Designing a minibinder against a bacterial phosphomannomutase

The target is a protein from Campylobacterota listed as a phosphomannomutase, and the sequence used here may be just one domain of it.

Target sequence: MKSFKIKDRIFKLSDIKRFYTAVVIKSGYGDEVTEISFKWFDSEGKGRVEPIGFGIFIITKDEHKYQFLFNTREELDEQMGLIHLEINHP

The site spans several strands, their neighbouring loops and a helix, mixing aromatic and aliphatic side chains with charged ones. The binder, a 93-residue miniprotein, meets it with its second and third helices and nearby loops.

Starting design: GLGAGAARITFEELRRLTAGHDPDHHRALLARLARAARVPDPSLRRELLKAAVFRFIRDADPSADVELDDIEVDDERGVIRLSPAALEVLRRN

Modelled complex:
């Protein structure tokens, strides 16, 4: 059974409906935040936006939503590396 | 990245398609589009317009197989390119 851990929570891969990452910025509208792509952020976002976090977003098949924000790109990349190892290590 | 099956819709068509959805989601989309459209930097403006559409799709169907890169905005031509999955969410009532 393939599973992985983010912080204190364990996810079974079979329970996941959606899994994606995004850069989170302030929208400029009240307290609202906006998800933007890593592709755009890496290629064009420097000097245009200041990220407030780097997120992993999960929706399980029972429709629960989970959000994990990391303060730095390095922290997100490290977590993604750990997830990759846990999923691919029998 | 969008493949050969990408659909093209105008912002007018987007407004029509989304008007049949949850009114709170539709109102939020229109507000986000209006705010994004005022951003002077074209690259950031296009990304924020894309983010608004993505947020609407996620609110309408959280399980849809749609990512940020399945949406492209050409605000100079007033066109949004969408994957088939993204368009399907918008056309659902």
């Amino acid at each position: 059974m393939k599973s992985f851990k983010i912080k204190d929570r364990i996810f079974k891969l079979s329970d996941i409906k959606r899994f994606y990452t995004a850069v989170v910025i302030k929208s400029g509208y009240g307290d609202e935040v906006t998800e933007i792509s890593f592709k755009w952020f890496d290629s064009e976002g420097k000097g245009r936006v200041e990220p407030i976090g780097f997120g992993i977003f999960i929706i399980t098949k029972d429709e629960h939503k989970y959000q994990f924000l990391f303060n730095t790109r390095e922290e997100l990349d490290e977590q993604m590396g750990l997830i990759h190892l846990e999923i691919n290590h029998p | 990245g969008l493949g050969a099956g990408a659909a093209r819709i105008t912002f007018e068509e987007l407004r029509r398609l989304t008007a049949g959805h949850d009114p709170d989601h539709h109102r939020a989309l229109l507000a986000r589009l209006a705010r994004a459209a005022r951003v002077p930097d074209p690259s950031l403006r296009r990304e924020l317009l894309k983010a608004a559409v993505f947020r609407f799709i996620r609110d309408a169907d959280p399980s849809a197989d749609v990512e940020l890169d399945d949406i492209e905005v050409d605000d100079e031509r007033g066109v949004i390119r969408l994957s088939p999955a993204a368009l399907e969410v918008l056309r659902r009532n």

All structures and binding outcomes here come from computation rather than measurement. Each variant is built on, and compared with, the best design so far, called the incumbent. Edited residues always belong to the binder.

Q: Val66, in a loop, hydrogen-bonds through its backbone to the target's Arg18. Is the Val66Leu variant a stronger binder than the starting design?

A: No, it is predicted to be equivalent, and the starting design stays. Leucine keeps the same bond, which probably depends little on the side chain.

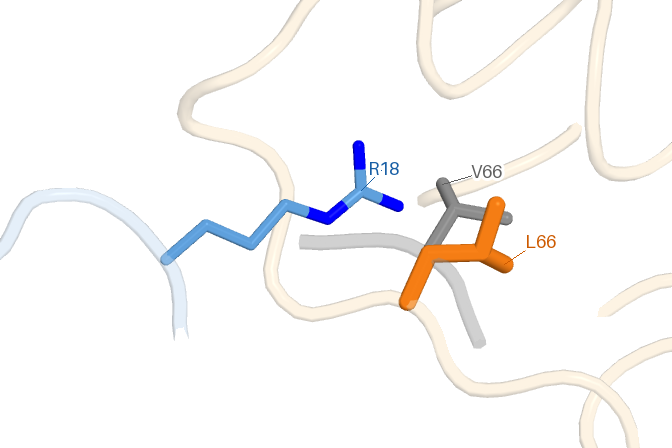
Val66Leu beside the target's Arg18, with the old side chain in gray, the new one in orange and target residues in blue. In every panel, a dashed line is a polar contact in that particular model; the text counts only contacts that most of the models share.

Q: Phe54, in the third helix, rests against the target's Tyr20, and Asp65, in a loop, forms a salt bridge with its Arg18. What do Phe54Trp and Asp65Asn together do to complex formation?

A: It is predicted to be favoured, and this variant becomes the incumbent. Trp54 lies against both Tyr20 and Glu35 of the target, while Asn65 has no lasting contact. The broader ring may outweigh the lost salt bridge, but neither edit is tested alone.

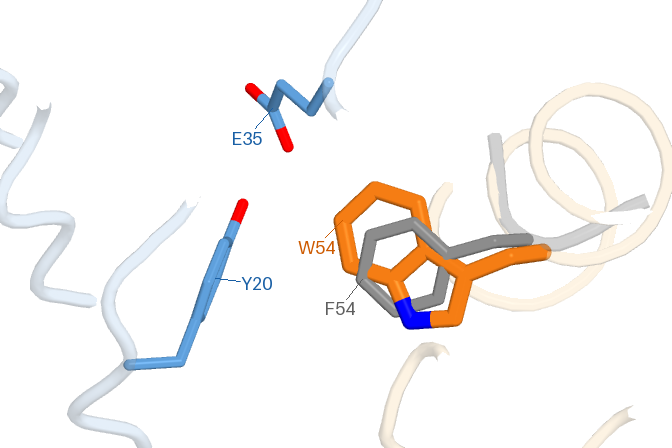
Phe54Trp with the target's Tyr20 and Glu35.

Q: Ala7, in the first strand, makes no consistent contact with the target. Does the Ala7Ser variant lose affinity?

A: No, predicted affinity is preserved, and the incumbent stands. Serine does not engage the target either, so its hydroxyl presumably has little to offer.

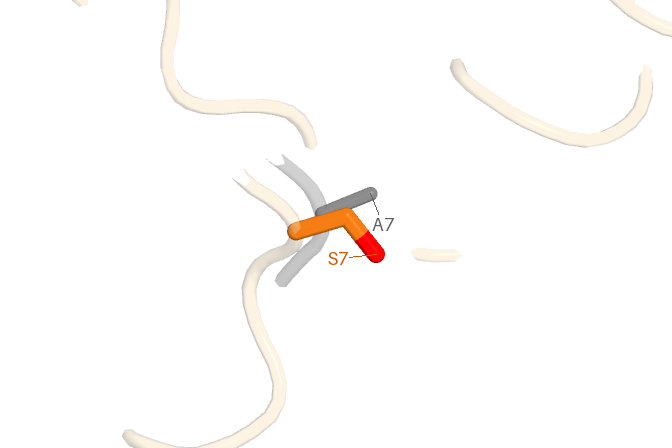
Ala7Ser, with no target residue near enough to draw.

Q: Arg35, in the second helix, leans on the target's Tyr29 and pairs with its Glu32. Is the Arg35Tyr variant a stronger binder than the incumbent?

A: Yes, it is predicted to be stronger, and the edit is carried forward. Tyr35 gives up the salt bridge but sits against the target's Gly28 and Tyr29 and hydrogen-bonds to the Gly28 backbone. The binder's Ala31, Arg32 and Lys50 also gain contacts. A flat ring with a polar tip likely suits this loop, where glycine leaves the backbone accessible.

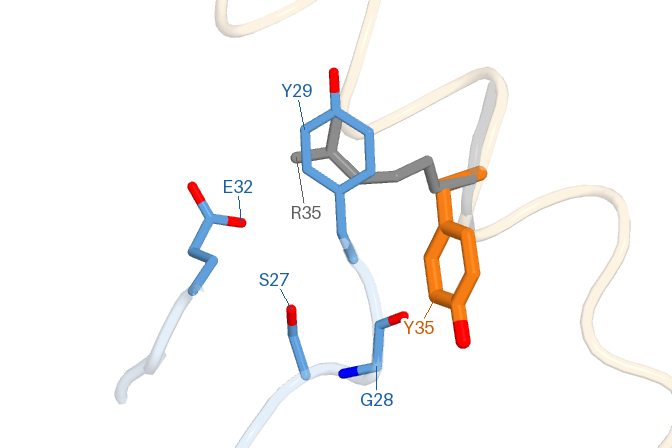
Arg35Tyr with the target's Ser27, Gly28, Tyr29 and Glu32.

Q: Asp41, in the loop before the third helix, lies against the target's Arg48 in a salt bridge. How does Asp41Ala affect complex formation?

A: It is predicted to be disfavoured, so Asp41 stays. Alanine holds no contact with the target, and the binder's Ser43 also slips away from Arg48. The negative charge probably helps anchor that arginine.

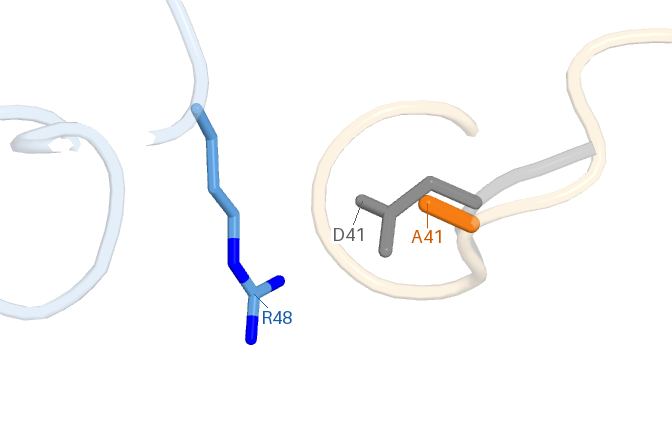
Asp41Ala with the target's Arg48.

Q: Leu68, in a loop, touches the target's Ile36 and Ser37. Does the Leu68Phe variant lose affinity?

A: No, it gains predicted affinity and becomes the incumbent. Phe68 keeps both contacts and adds the target's Ala22 and Glu35. The ring seems to cover this patch of strand more fully, enough to offset contacts lost by the binder's Lys50 and Asp69.

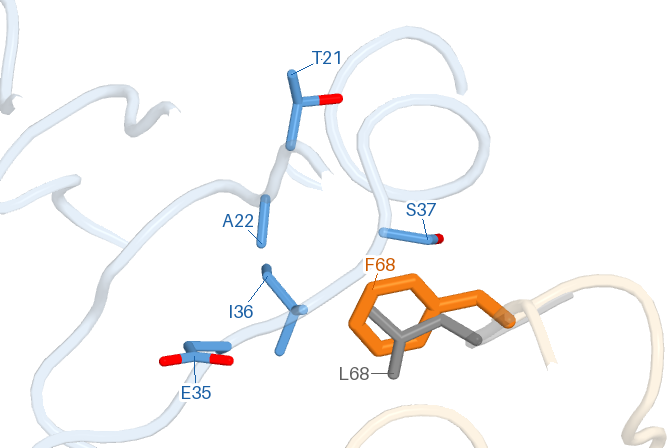
Leu68Phe with the target's Thr21, Ala22, Glu35, Ile36 and Ser37.

Q: Phe68 now meets the target's Ala22, Glu35, Ile36 and Ser37. Is the Phe68Trp variant a stronger binder than the incumbent?

A: No, it is predicted to be weaker, and phenylalanine remains. Tryptophan no longer reaches Ala22, and the binder's Arg55 and Pro62 lose hydrogen bonds to the target. The double ring may be too bulky to settle in the same place.

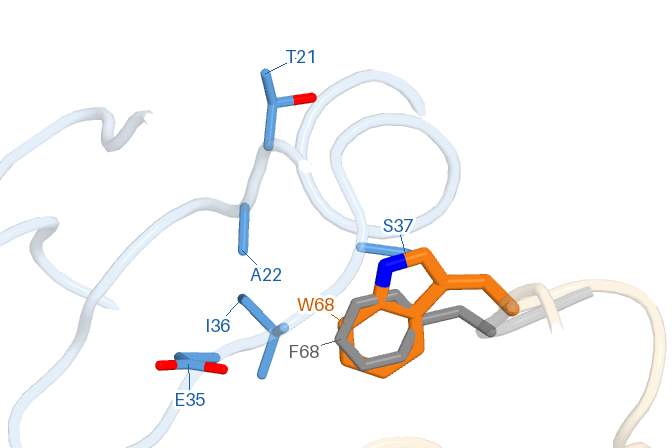
Phe68Trp with the target's Thr21, Ala22, Glu35, Ile36 and Ser37.

Q: Glu47, in the third helix, lies along the target's Ile36 and Trp40 and hydrogen-bonds to both the side chain and backbone of its Ser37. What does Glu47Gln do to complex formation?

A: It is predicted to leave it essentially unaffected, so Glu47 stays. Glutamine loses the Ser37 bonds but still covers Ile36 and Trp40. This suggests that length and packing matter more here than charge.

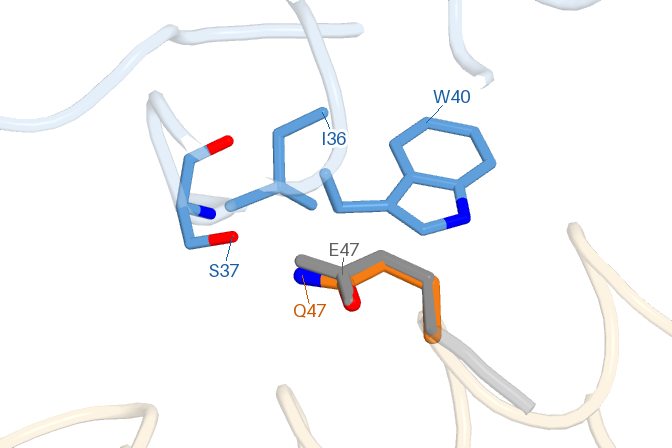
Glu47Gln with the target's Ile36, Ser37 and Trp40.

Q: Asp41 pairs with the target's Arg48. Arg55, in the third helix, forms a salt bridge with the target's Glu32 and a hydrogen bond to its Val33 backbone. Does the variant with Asp41Glu and Arg55Pro lose affinity?

A: Yes, the predicted loss is large, and neither edit is kept. Glu41 retains the salt bridge, whereas Pro55 loses both interactions and the binder's Trp54 parts from the target's Glu35. Proline, which disrupts helices, is the likelier cause, though the two edits are not separated.

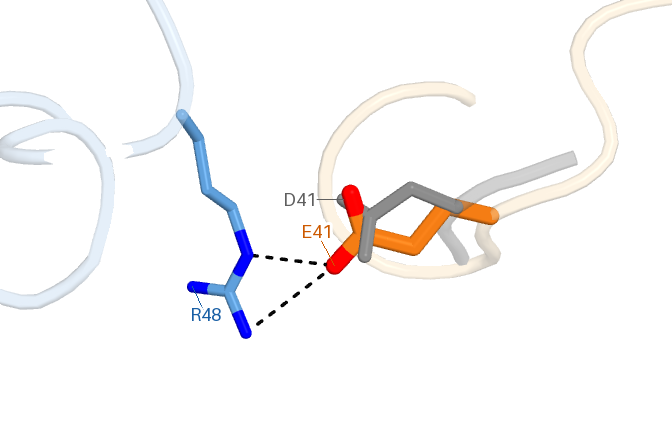
Asp41Glu with the target's Arg48.

Q: Two loop residues, Pro62 and Asp69, respectively make a backbone hydrogen bond to the target's Arg18 and just graze its Lys39. Is the variant with Pro62Trp and Asp69Trp a stronger binder than the incumbent?

A: No, it is predicted to be equivalent, and the incumbent holds. Trp62 trades the hydrogen bond for contact with the target's Ile59 and Lys65, while Trp69 finds no stable partner. Gains and losses may cancel.

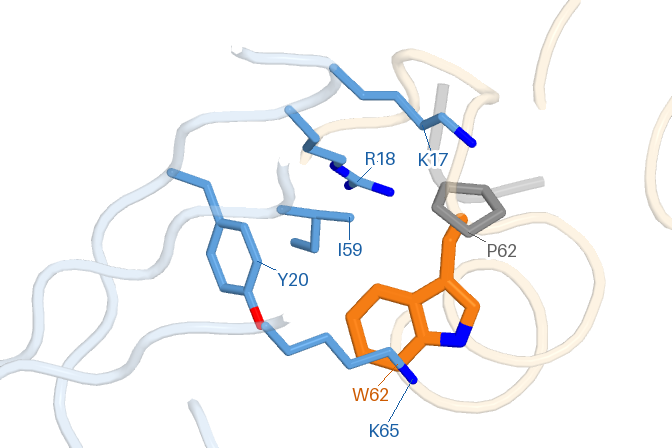
Pro62Trp with the target's Lys17, Arg18, Tyr20, Ile59 and Lys65.

Q: Glu47 still spans the target's Ile36, Ser37 and Trp40. How does Glu47Asp affect complex formation?

A: It is predicted to be strongly disfavoured, and glutamate is retained. No reliable bound arrangement emerges, so there are no new contacts to read. Since glutamine is tolerated, the likely problem is reach: aspartate keeps the charge but is one carbon shorter. It is also less suited to a helix.

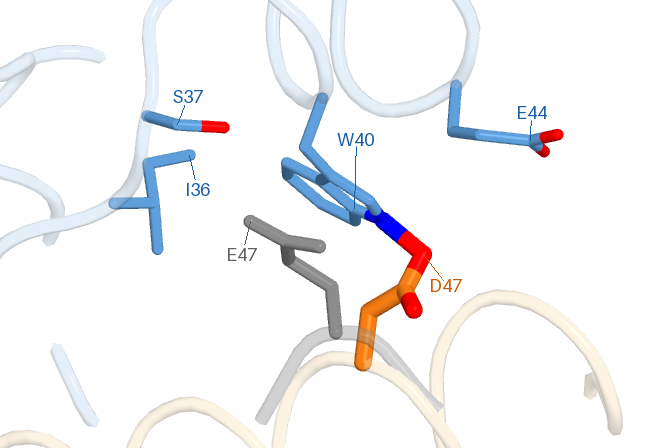
Glu47Asp with the target's Ile36, Ser37, Trp40 and Glu44.

Q: Val66 binds the target's Arg18 through its backbone. Does the Val66Ile variant lose affinity?

A: No, affinity is expected to be preserved, and valine stays. Isoleucine makes the same bond, as leucine did, again suggesting that the main chain does the work.

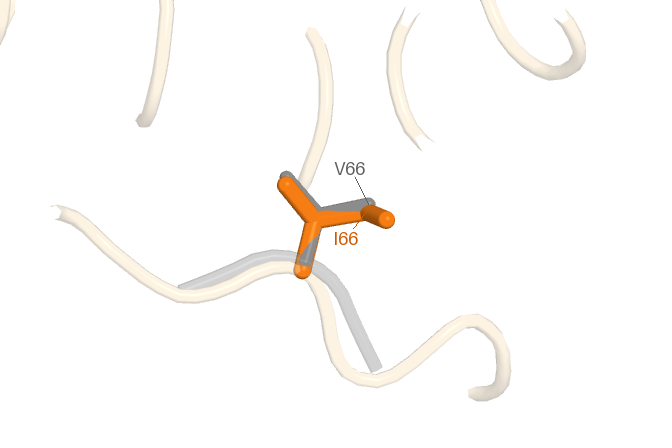
Val66Ile, with no target residue close enough to be shown.

Q: Tyr35 rests on the target's Gly28 and Tyr29, and by now hydrogen-bonds to the backbone of both Ser27 and Gly28. Is the Tyr35His variant a stronger binder than the incumbent?

A: No, the prediction is about level, so Tyr35 remains. Histidine keeps the packing and the Ser27 bond, though not the bond to Gly28. Either polar ring appears to serve.

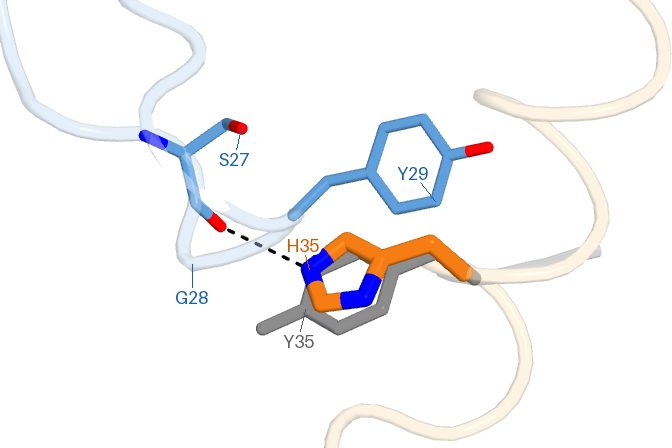
Tyr35His with the target's Ser27, Gly28 and Tyr29.

Q: Leu44, in the third helix, sits against the target's Trp40 and Val49. What does Leu44Val do to complex formation?

A: It is predicted to make little difference, and leucine stays. Valine touches both residues and the target's Arg48 too, while the binder's Asp41 and Ser43 each lose a contact. This hydrophobic patch seems to accept either aliphatic side chain.

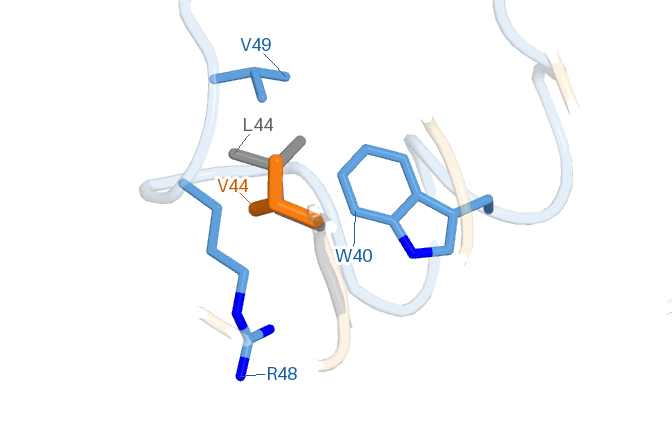
Leu44Val with the target's Trp40, Arg48 and Val49.

Q: Ser43, in the third helix, hydrogen-bonds to the target's Trp40 and Glu44 and touches its Arg48. Does the Ser43Thr variant lose affinity?

A: No, modelled affinity is preserved, and the incumbent is unchanged. Threonine nestles against all three residues without the hydrogen bonds. Added packing may compensate for their loss.

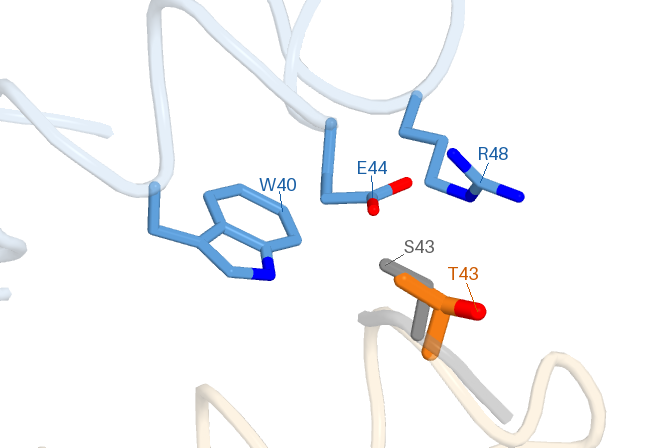
Ser43Thr with the target's Trp40, Glu44 and Arg48.

Q: Ser43 engages the target's Trp40, Glu44 and Arg48, and Phe68 covers its Ala22, Glu35, Ile36 and Ser37. Is the variant with Ser43Gln and Phe68Tyr a stronger binder than the incumbent?

A: No, it is predicted to be far weaker, and both edits are dropped. Gln43 touches only Arg48, and Tyr68 only Ser37. The longer glutamine may not fit, and the tyrosine hydroxyl may be hard to bury, but the loss cannot be assigned to either alone.

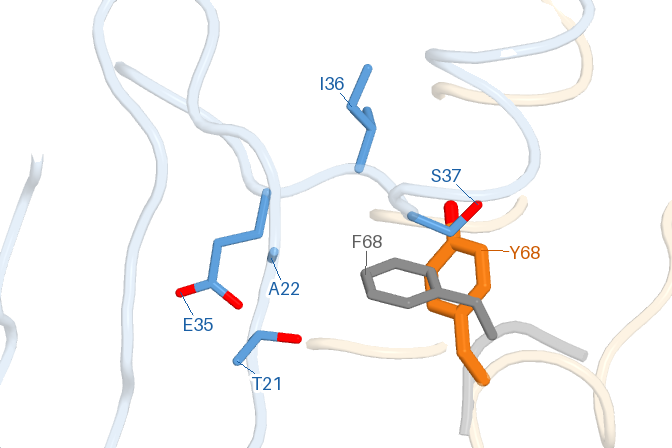
Phe68Tyr with the target's Thr21, Ala22, Glu35, Ile36 and Ser37.

The best design overall therefore carries Arg35Tyr, Phe54Trp, Asp65Asn and Leu68Phe. It is predicted to bind far better than the starting design, with a confidently modelled interface.

Final design: GLGAGAARITFEELRRLTAGHDPDHHRALLARLAYAARVPDPSLRRELLKAAVWRFIRDADPSANVEFDDIEVDDERGVIRLSPAALEVLRRN

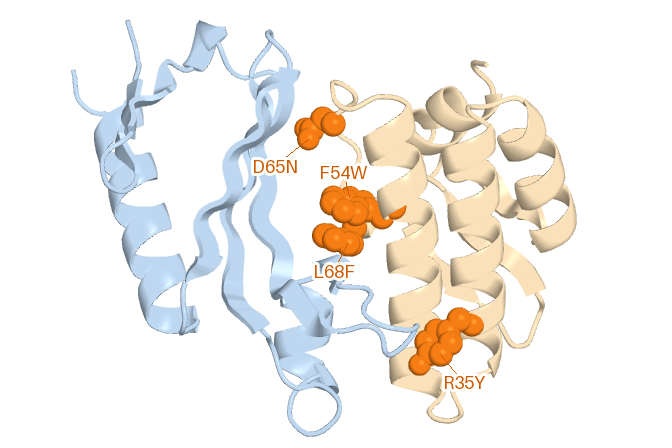
The whole final complex, with the target in pale blue, the binder in pale orange and the side chains that differ from the start as orange spheres.

What does this target want from a binder? The predictions favour well-fitted rings: tyrosine or histidine at binder position 35 against the target's Gly28 and Tyr29, and phenylalanine at 68 over its Ala22 and Glu35 to Ser37. Tryptophan at 54, against the target's Tyr20, is also favoured, though tested only alongside Asp65Asn.

Around the target's Trp40 and Arg48, they favour an acidic residue at binder position 41, serine or threonine at 43, an aliphatic side chain at 44, and the length of glutamate or glutamine at 47. The binder's Arg32 and Arg55 pair with the target's Glu32, and its Arg58 with Glu35. Positions 62, 64 and 66 hold the target's Arg18 through their backbone, and varying the aliphatic side chain at 66 brings no predicted gain.

The predictions argue against alanine at 41, aspartate at 47 and tryptophan at 68. Proline at 55, glutamine at 43 and tyrosine at 68 also deserve caution, although each appears only as one of a pair of edits.